Antibody Fv variants against a MoaF-like domain-containing protein

The target was a MoaF-like domain-containing protein, with the sequence: MTAPLPGFAGHTYLFQVDNGAAFRNAYSADGTRLRWEGLGESAGQWDDVALHVAEVGPQLYFVSWTESSGLTVSHVMDLAKLTVRAFWTYEGEGGRVGELHTGTLEQVV

Starting Fv, numbered sequentially along its heavy (H:) and light (L:) chains: VH: QVELVQSGAEVKKPGESLKISCKGSGYTSTFYFIGWVRQAPGKGLEWMGEILLDFSIIEYSPSFQGQVTISADKSISTAYLQWSSLKASDTAMYYCARTSPEVFDEVYWGQGTLVTVSS VL: DIALTQPASVSGSPGQSITISCTGTSSDDKDFDYVSWYQQHPGKAPKLMIYEVSKRPSGVSNRFSGSKSGNTASLTISGLQAEDEADYYCSSGGFFRIIGVFGGGTKLTVL

The two are predicted to dock like this:
Amino acid sequence: MTAPLPGFAGHTYLFQVDNGAAFRNAYSADGTRLRWEGLGESAGQWDDVALHVAEVGPQLYFVSWTESSGLTVSHVMDLAKLTVRAFWTYEGEGGRVGELHTGTLEQVV
Amino acid sequence: QVELVQSGAEVKKPGESLKISCKGSGYTSTFYFIGWVRQAPGKGLEWMGEILLDFSIIEYSPSFQGQVTISADKSISTAYLQWSSLKASDTAMYYCARTSPEVFDEVYWGQGTLVTVSS
Amino acid sequence: DIALTQPASVSGSPGQSITISCTGTSSDDKDFDYVSWYQQHPGKAPKLMIYEVSKRPSGVSNRFSGSKSGNTASLTISGLQAEDEADYYCSSGGFFRIIGVFGGGTKLTVL
Repeated sequence: MTAPLPGFAGHTYLFQVDNGAAFRNAYSADGTRLRWEGLGESAGQWDDVALHVAEVGPQLYFVSWTESSGLTVSHVMDLAKLTVRAFWTYEGEGGRVGELHTGTLEQVV
Repeated sequence: QVELVQSGAEVKKPGESLKISCKGSGYTSTFYFIGWVRQAPGKGLEWMGEILLDFSIIEYSPSFQGQVTISADKSISTAYLQWSSLKASDTAMYYCARTSPEVFDEVYWGQGTLVTVSS
Repeated sequence: DIALTQPASVSGSPGQSITISCTGTSSDDKDFDYVSWYQQHPGKAPKLMIYEVSKRPSGVSNRFSGSKSGNTASLTISGLQAEDEADYYCSSGGFFRIIGVFGGGTKLTVL
């Protein structure tokens, strides 16, 4: 038995985050990888990551990855509402830092 | 047929303000950049920055950050390059160019706007 | 910040091949996966000749080819013709952009 592909598989989205950051997120055809890059003030930042994906409701996905920088990201992606909630963790000066962000996504490919 | 039409040549004095435009037509995608490129007389091309037009997401070259303002009016598919106070060193040809982060073999250029700043 | 260094000039005779180099300051080869090359004749807007290091847009002669090694990209023009006399610029906008930082430009003279 094969699981259906996630609804984001093979598509590219513009993500706009509540802190003003913007990203181009290109998901692989099988939905297992993400190539992301920063736009605007985040230009020059990028990574290519392997995804951990769980469908948690209709058009609703929990998507997590670890970046080469040591940043860990978890998304709740809602393709029906075109929203994301993102939790970022990283090593800060006073220890591990967690940040909750909200954002929007728009399919551009 | 994608087309970029820039505003006409300008002759200005130091200290004056200026806003030049780049109006696009003939394309249907909303996911494209309009970049600005400067070429001083007898000099090379200099990338100044770009705007993801329909979303107003802007990147500036470090050399031009704080020196110019890039903006857009998506209702008329137009990007702008603006100076609050021109200097003689701003004398140059200014090109706009349309690119796409998804279609890398398509670059469209405006005809250029010559800006002359002299006393 | 990436800086792109090109020779100021290069020359060749009709029918010869020439190569124009473009060297970045980064040792990370990923910066050059998206190097582009532009040709500019006097008074004209630039024309895209090569994108993604080695790909040619439709309508560009196969006499133009691109390659890279490490942090150096190269444009090679074979079978030089008089109309190839122009300025040539490399550009890198990072991961996916074909217009970004330009090299200083190389004037090609066909003798």

All structures and effects on binding described here were inferred by computation, and none was observed in an experiment.

1. The mutation H:p.Pro101Asn, in CDR-H3, ranked lower than the starting design. It replaced a rigid, nonpolar ring with a small polar amide. Neither version could be placed reliably on the target, so no contact explained the difference. The starting design remained the parent sequence.

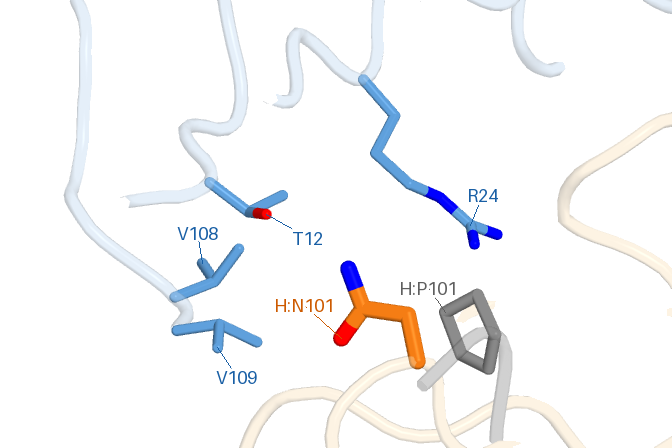
H:p.Pro101Asn is shown near target Arg24, Val108 and Val109, with the old side chain in gray, the new one in orange and target residues in blue. Each close-up shows one of several predicted models, with close polar atoms joined by dashes; a bond that most other predictions lack is treated as absent in the text.

2. With H:p.Ile57Tyr, in CDR-H2, the Fv was less likely to bind, by the model. A branched aliphatic side chain gave way to a larger aromatic ring bearing a hydroxyl. The binding geometry was uncertain before and after, leaving the cause unresolved, and isoleucine was retained.

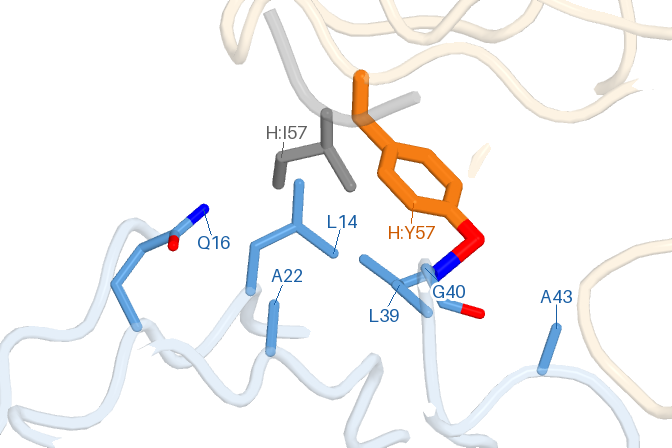
H:p.Ile57Tyr is shown with target Leu14, Gln16, Ala22 and Leu39.

3. The CDR-H2 mutation H:p.Phe55Lys ranked lower than the parent sequence. It exchanged a flat hydrophobic ring for a flexible, positively charged chain. The model again settled on no clear arrangement of the complex, so the decline could not be traced to an interaction. The mutation was dropped.

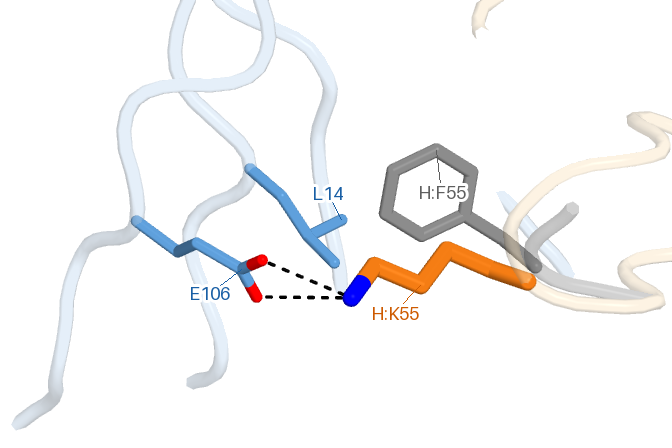
H:p.Phe55Lys is shown with target Leu14 and Glu106, the old binder superimposed on the new pose.

4. The pair L:p.Tyr34Phe + L:p.Gly94Ala, in CDR-L1 and CDR-L3, ranked higher. The Fv now took up a defined position, with L:Phe34 against target Trp46 and L:Ala94 against target Gly44. Removing the tyrosine hydroxyl left a less polar ring, which may have suited the neighboring indole. Alanine added a methyl group that could fit close to a target residue with no side chain, and it may also have stiffened its own loop. Because the mutations came together, neither could be credited alone. Both entered the parent sequence.

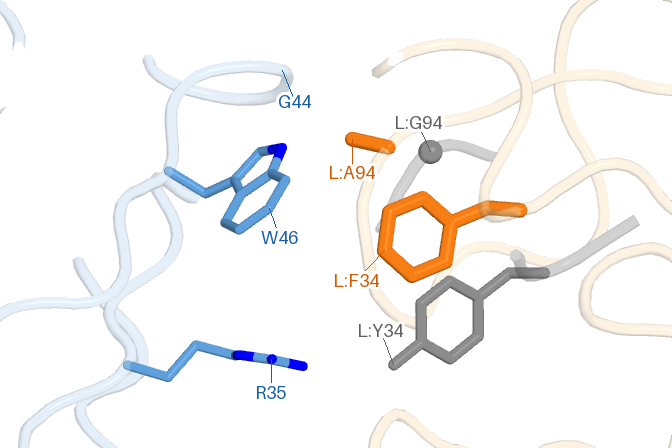
L:p.Tyr34Phe + L:p.Gly94Ala is shown with target Arg35, Gly44 and Trp46.

5. H:p.Ile58Leu, in CDR-H2, ranked far lower than the new parent sequence. H:Ile58 had only grazed target Gly40 and Glu41, yet with leucine the complex lost its defined geometry. Such marginal contacts did not account for so large an effect. Isoleucine branches at the beta carbon and favors an extended backbone, so it may have helped to hold the adjacent binder residues in place. It was kept.

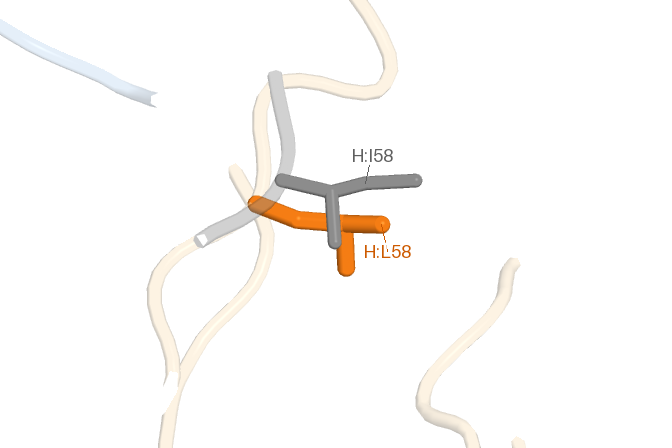
H:p.Ile58Leu is shown with no target residue near enough to be drawn.

6. H:p.Pro101Leu, in CDR-H3, made the Fv far more likely to bind, by the model. Proline had made only glancing contact with target Arg24. Leucine formed a backbone hydrogen bond to that arginine and packed against it and against target Leu39 and Val108. Nearby, H:Phe31 shifted from target Arg24 to Glu106, while H:Glu102 gave up a salt bridge with Arg24 and met Val108. The gain plausibly came from a less constrained backbone together with a side chain able to cover nonpolar surface. Removing proline alone seemed insufficient, since asparagine had ranked lower in step 1, although in an earlier background. Leucine was carried forward.

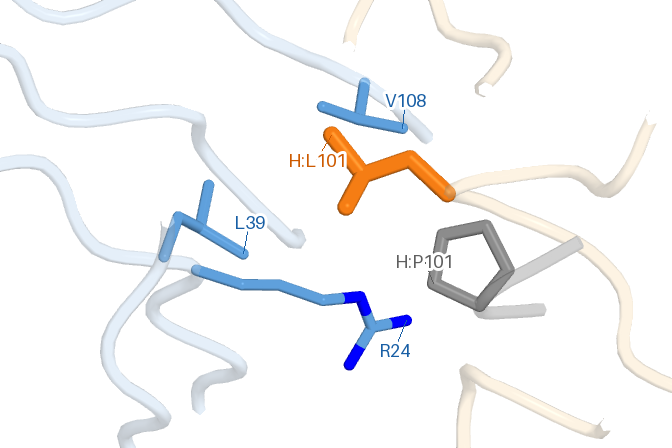
H:p.Pro101Leu is shown with target Arg24, Leu39 and Val108.

7. The combination H:p.Ile57Val + L:p.Lys30Gln, in CDR-H2 and CDR-L1, ranked far lower. In the parent sequence, H:Ile57 rested on target Leu39, and L:Lys30 lay against target Trp46 and hydrogen-bonded to its backbone. The variant could no longer be positioned with confidence. Valine, one carbon smaller, may have fallen short of Leu39, while glutamine lacked the reach and charge of lysine. Either change or both could have been responsible, and neither was kept.

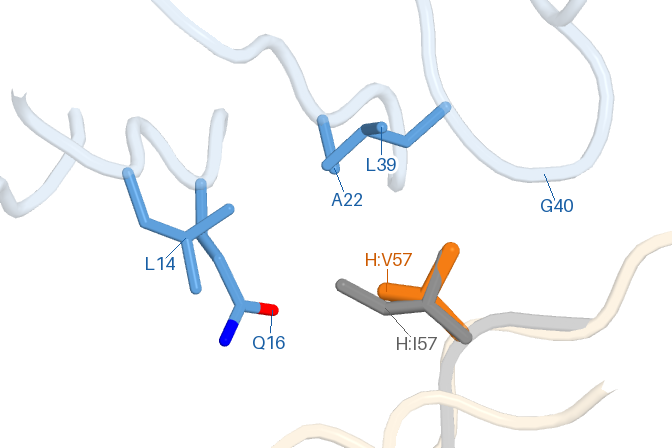
H:p.Ile57Val is shown with target Leu14, Ala22, Leu39 and Gly40.

8. After H:p.Thr30Lys, in CDR-H1, the design ranked higher. The short threonine had made no consistent contact with the target, whereas lysine formed a salt bridge with target Glu106. Its length and positive charge probably let it reach a carboxylate that threonine could not, adding an interaction beside the existing ones. H:Lys30 became part of the parent sequence.

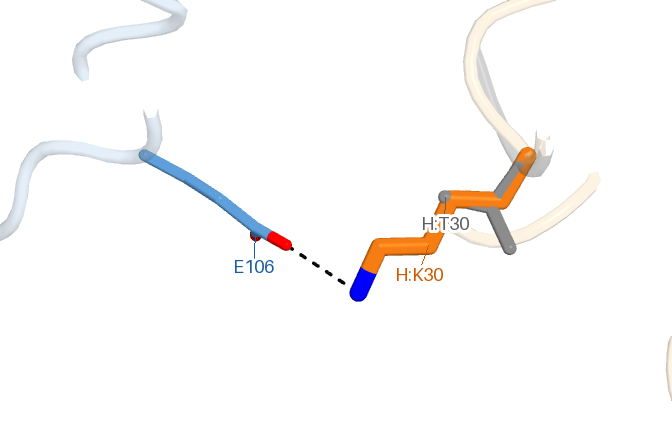
H:p.Thr30Lys is shown with target Glu106.

9. H:p.Glu102Arg, in CDR-H3, left the ranking about the same. Glutamate had lain against target Val108 and Val109. Arginine preserved that packing and added a hydrogen bond to the Val108 backbone. Tolerance of a full charge reversal suggested that the valines were meeting the methylene groups common to both side chains, with the charged tip mattering little. The parent sequence kept glutamate.

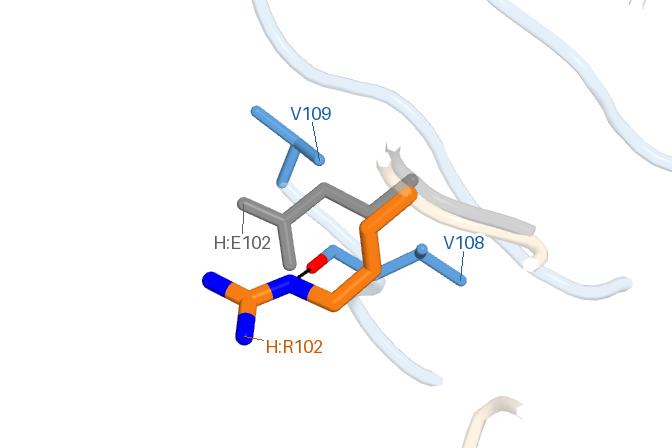
H:p.Glu102Arg is shown with target Val108 and Val109.

10. With L:p.Lys30Arg, in CDR-L1, the Fv was about as likely to bind as before, by the model. Like lysine, arginine lay against target Trp46, and it also formed a salt bridge with target Asp47. Meanwhile, L:Phe95 lost contact with target Glu37. These changes may have offset each other, or the new ion pair may have been worth little in competition with water. Either long cationic side chain appeared acceptable beside the indole, and lysine stayed.

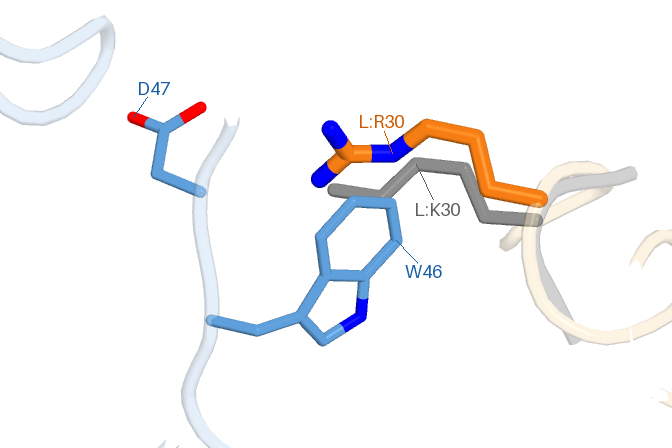
L:p.Lys30Arg is shown with target Trp46 and Asp47.

11. The CDR-H1 mutation H:p.Phe31Asn ranked far lower. The phenyl ring had spanned target Leu14, Glu106 and Val108, all on strands, but asparagine reached only Val108. H:Leu101 also lost its packing against target Leu39, and a new contact between H:Ile57 and target Leu14 did not compensate. The small polar amide was probably a poor cover for this largely nonpolar patch, with consequences that spread to CDR-H3. Phenylalanine was retained.

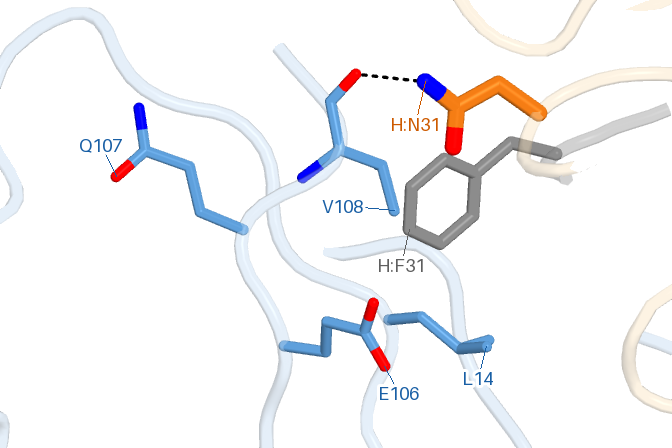
H:p.Phe31Asn is shown with target Leu14, Glu106, Gln107 and Val108.

12. H:p.Phe33Tyr, also in CDR-H1, made binding far less likely, by the model. Both rings merely brushed target Leu39, so the direct contact did not explain the result. The losses lay elsewhere: H:Leu52 parted from target Leu14, H:Ile57 from Ala22, and H:Leu101 from Leu39. One interpretation was that H:Phe33 supported the neighboring loops from a position with no room for a hydroxyl. The parent sequence was unchanged.

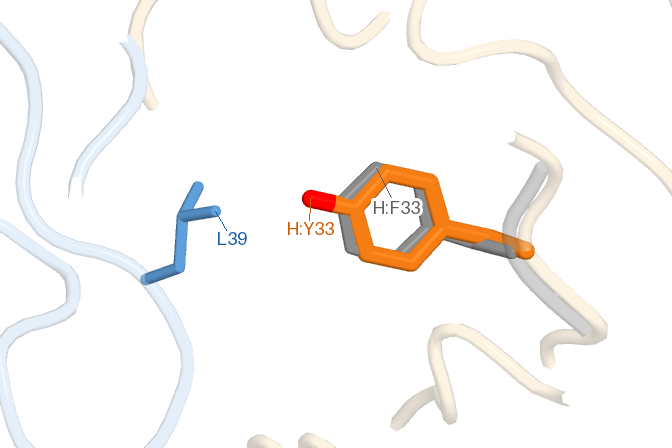
H:p.Phe33Tyr is shown with target Leu39.

13. L:p.Phe95Pro, in CDR-L3, ranked about level with the parent sequence. Phenylalanine had contacted target Arg35, Glu37 and Trp46, and proline kept Arg35 and Trp46. Around it, L:Ala94 picked up target Glu37, L:Phe34 regained a contact with Trp46 that had lapsed since step 4, and L:Lys30 formed a salt bridge with Asp47. The light chain thus seemed able to redistribute its contacts around a smaller residue. With no net gain, the mutation was not adopted.

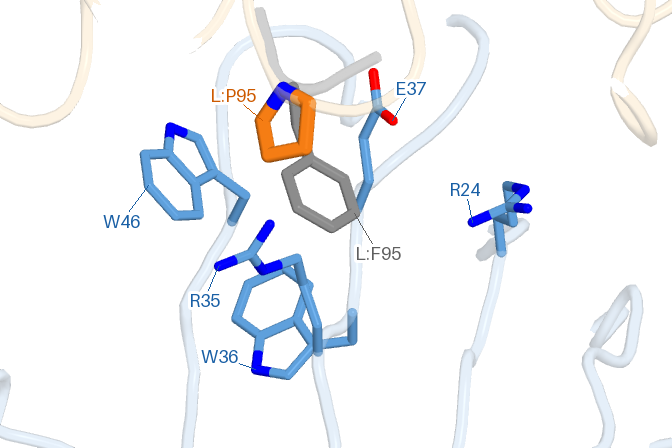
L:p.Phe95Pro is shown with target Arg35, Glu37 and Trp46.

14. The pair L:p.Lys30Arg + L:p.Phe95Gly produced no appreciable change in rank. Glycine lost the ring's packing against target Arg35 and only skimmed Glu37 and Trp46. L:Arg30 maintained the contact with target Trp46 and added a salt bridge with Asp47, while L:Phe34 again settled against Trp46. Since arginine alone had been neutral in step 10, the ring of L:Phe95 appeared dispensable, at least when CDR-L1 covered the tryptophan. Neither mutation was carried forward.

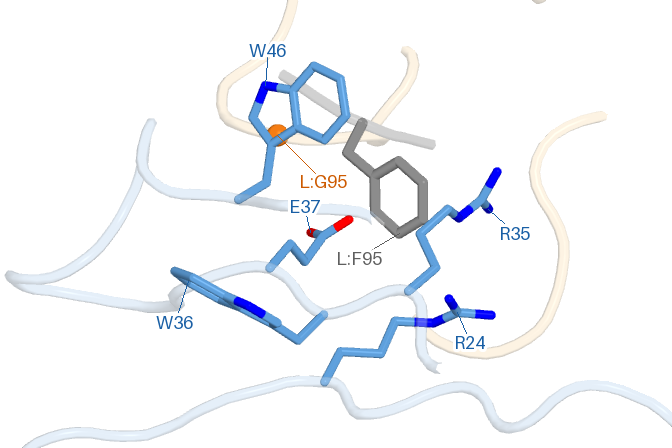
L:p.Phe95Gly is shown with target Arg35, Glu37 and Trp46.

15. H:p.Phe55Tyr, in CDR-H2, left the modelled likelihood of binding about the same. Tyrosine preserved the ring's packing against target Leu14 and Glu106, extended it to Gln16 and hydrogen-bonded to Glu106. H:Leu101 also gained contact with target Leu14. The hydrogen bond may only have repaid the cost of stripping water from the polar groups. Together with the lower rank of lysine in step 3, this suggested that the ring was the useful feature. Phenylalanine remained.

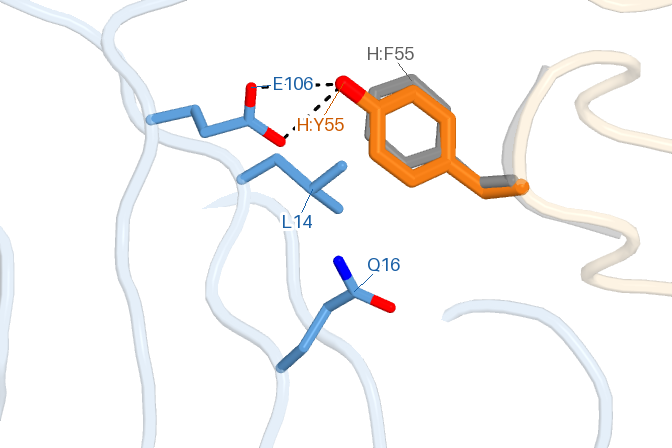
H:p.Phe55Tyr is shown with target Leu14, Gln16 and Glu106.

16. With H:p.Phe31His, in CDR-H1, the design ranked far lower. Histidine kept contact with target Val108 but lost Leu14 and Glu106, as asparagine had. H:Ile57 moved from target Ala22 to Leu14, H:Leu101 lost Leu39, and L:Ala94 gained Glu37. Because imidazole is aromatic but smaller and more polar than a phenyl ring, the position seemed to need hydrophobic bulk beyond aromaticity alone. The mutation was discarded.

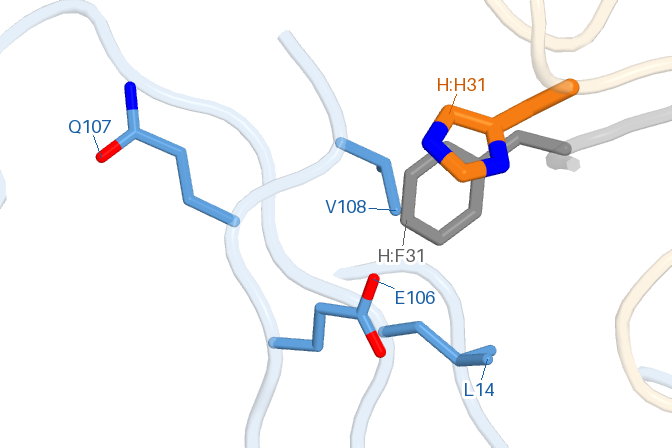
H:p.Phe31His is shown with target Leu14, Glu106, Gln107 and Val108.

The best design overall was the parent sequence established in step 8, carrying H:p.Thr30Lys + H:p.Pro101Leu + L:p.Tyr34Phe + L:p.Gly94Ala. It ranked far higher than the starting design, and its interface was predicted with confidence.

Final sequence: VH: QVELVQSGAEVKKPGESLKISCKGSGYTSKFYFIGWVRQAPGKGLEWMGEILLDFSIIEYSPSFQGQVTISADKSISTAYLQWSSLKASDTAMYYCARTSLEVFDEVYWGQGTLVTVSS VL: DIALTQPASVSGSPGQSITISCTGTSSDDKDFDFVSWYQQHPGKAPKLMIYEVSKRPSGVSNRFSGSKSGNTASLTISGLQAEDEADYYCSSGAFFRIIGVFGGGTKLTVL

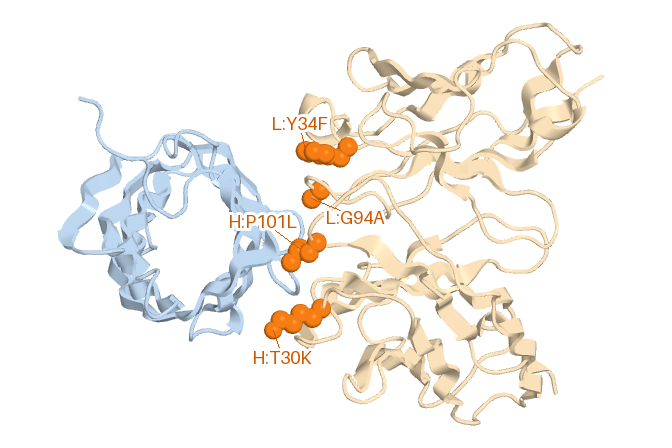
The whole final complex is shown with the target in pale blue, the binder in pale orange and the side chains that differ from the start as orange spheres.

Against this target, the predictions favored hydrophobic heavy-chain residues over the surface formed by target Leu14, Ala22, Leu39 and Val108. H:Phe31 spanned Leu14 and Val108, H:Leu52 and a phenylalanine or tyrosine at H:55 lay against Leu14, and H:Ile57 covered Ala22 and Leu39. Leucine at H:101 combined packing against target Arg24 and Leu39 with a backbone hydrogen bond to Arg24, which H:Phe104 also contacted. Beside this patch, the model preferred lysine at H:30, paired with target Glu106.

On the light chain, the predictions favored L:Phe34 and L:Ala94 as a pair, and accepted lysine or arginine at L:30 against target Trp46. L:Phe96 met target Arg35 and L:Arg97 paired with Glu37, although neither was varied. Position L:95 tolerated smaller residues and H:102 either charge, but extra polar contacts did not by themselves raise the rank.

The predictions argued most strongly against smaller polar residues at H:31, tyrosine at H:33, leucine at H:58, and valine at H:57 combined with glutamine at L:30. They also disfavored proline or asparagine at H:101 and, in the starting background, lysine at H:55 and tyrosine at H:57. H:Phe33 and H:Ile58 scarcely met the target, yet even conservative mutations there carried a large predicted cost.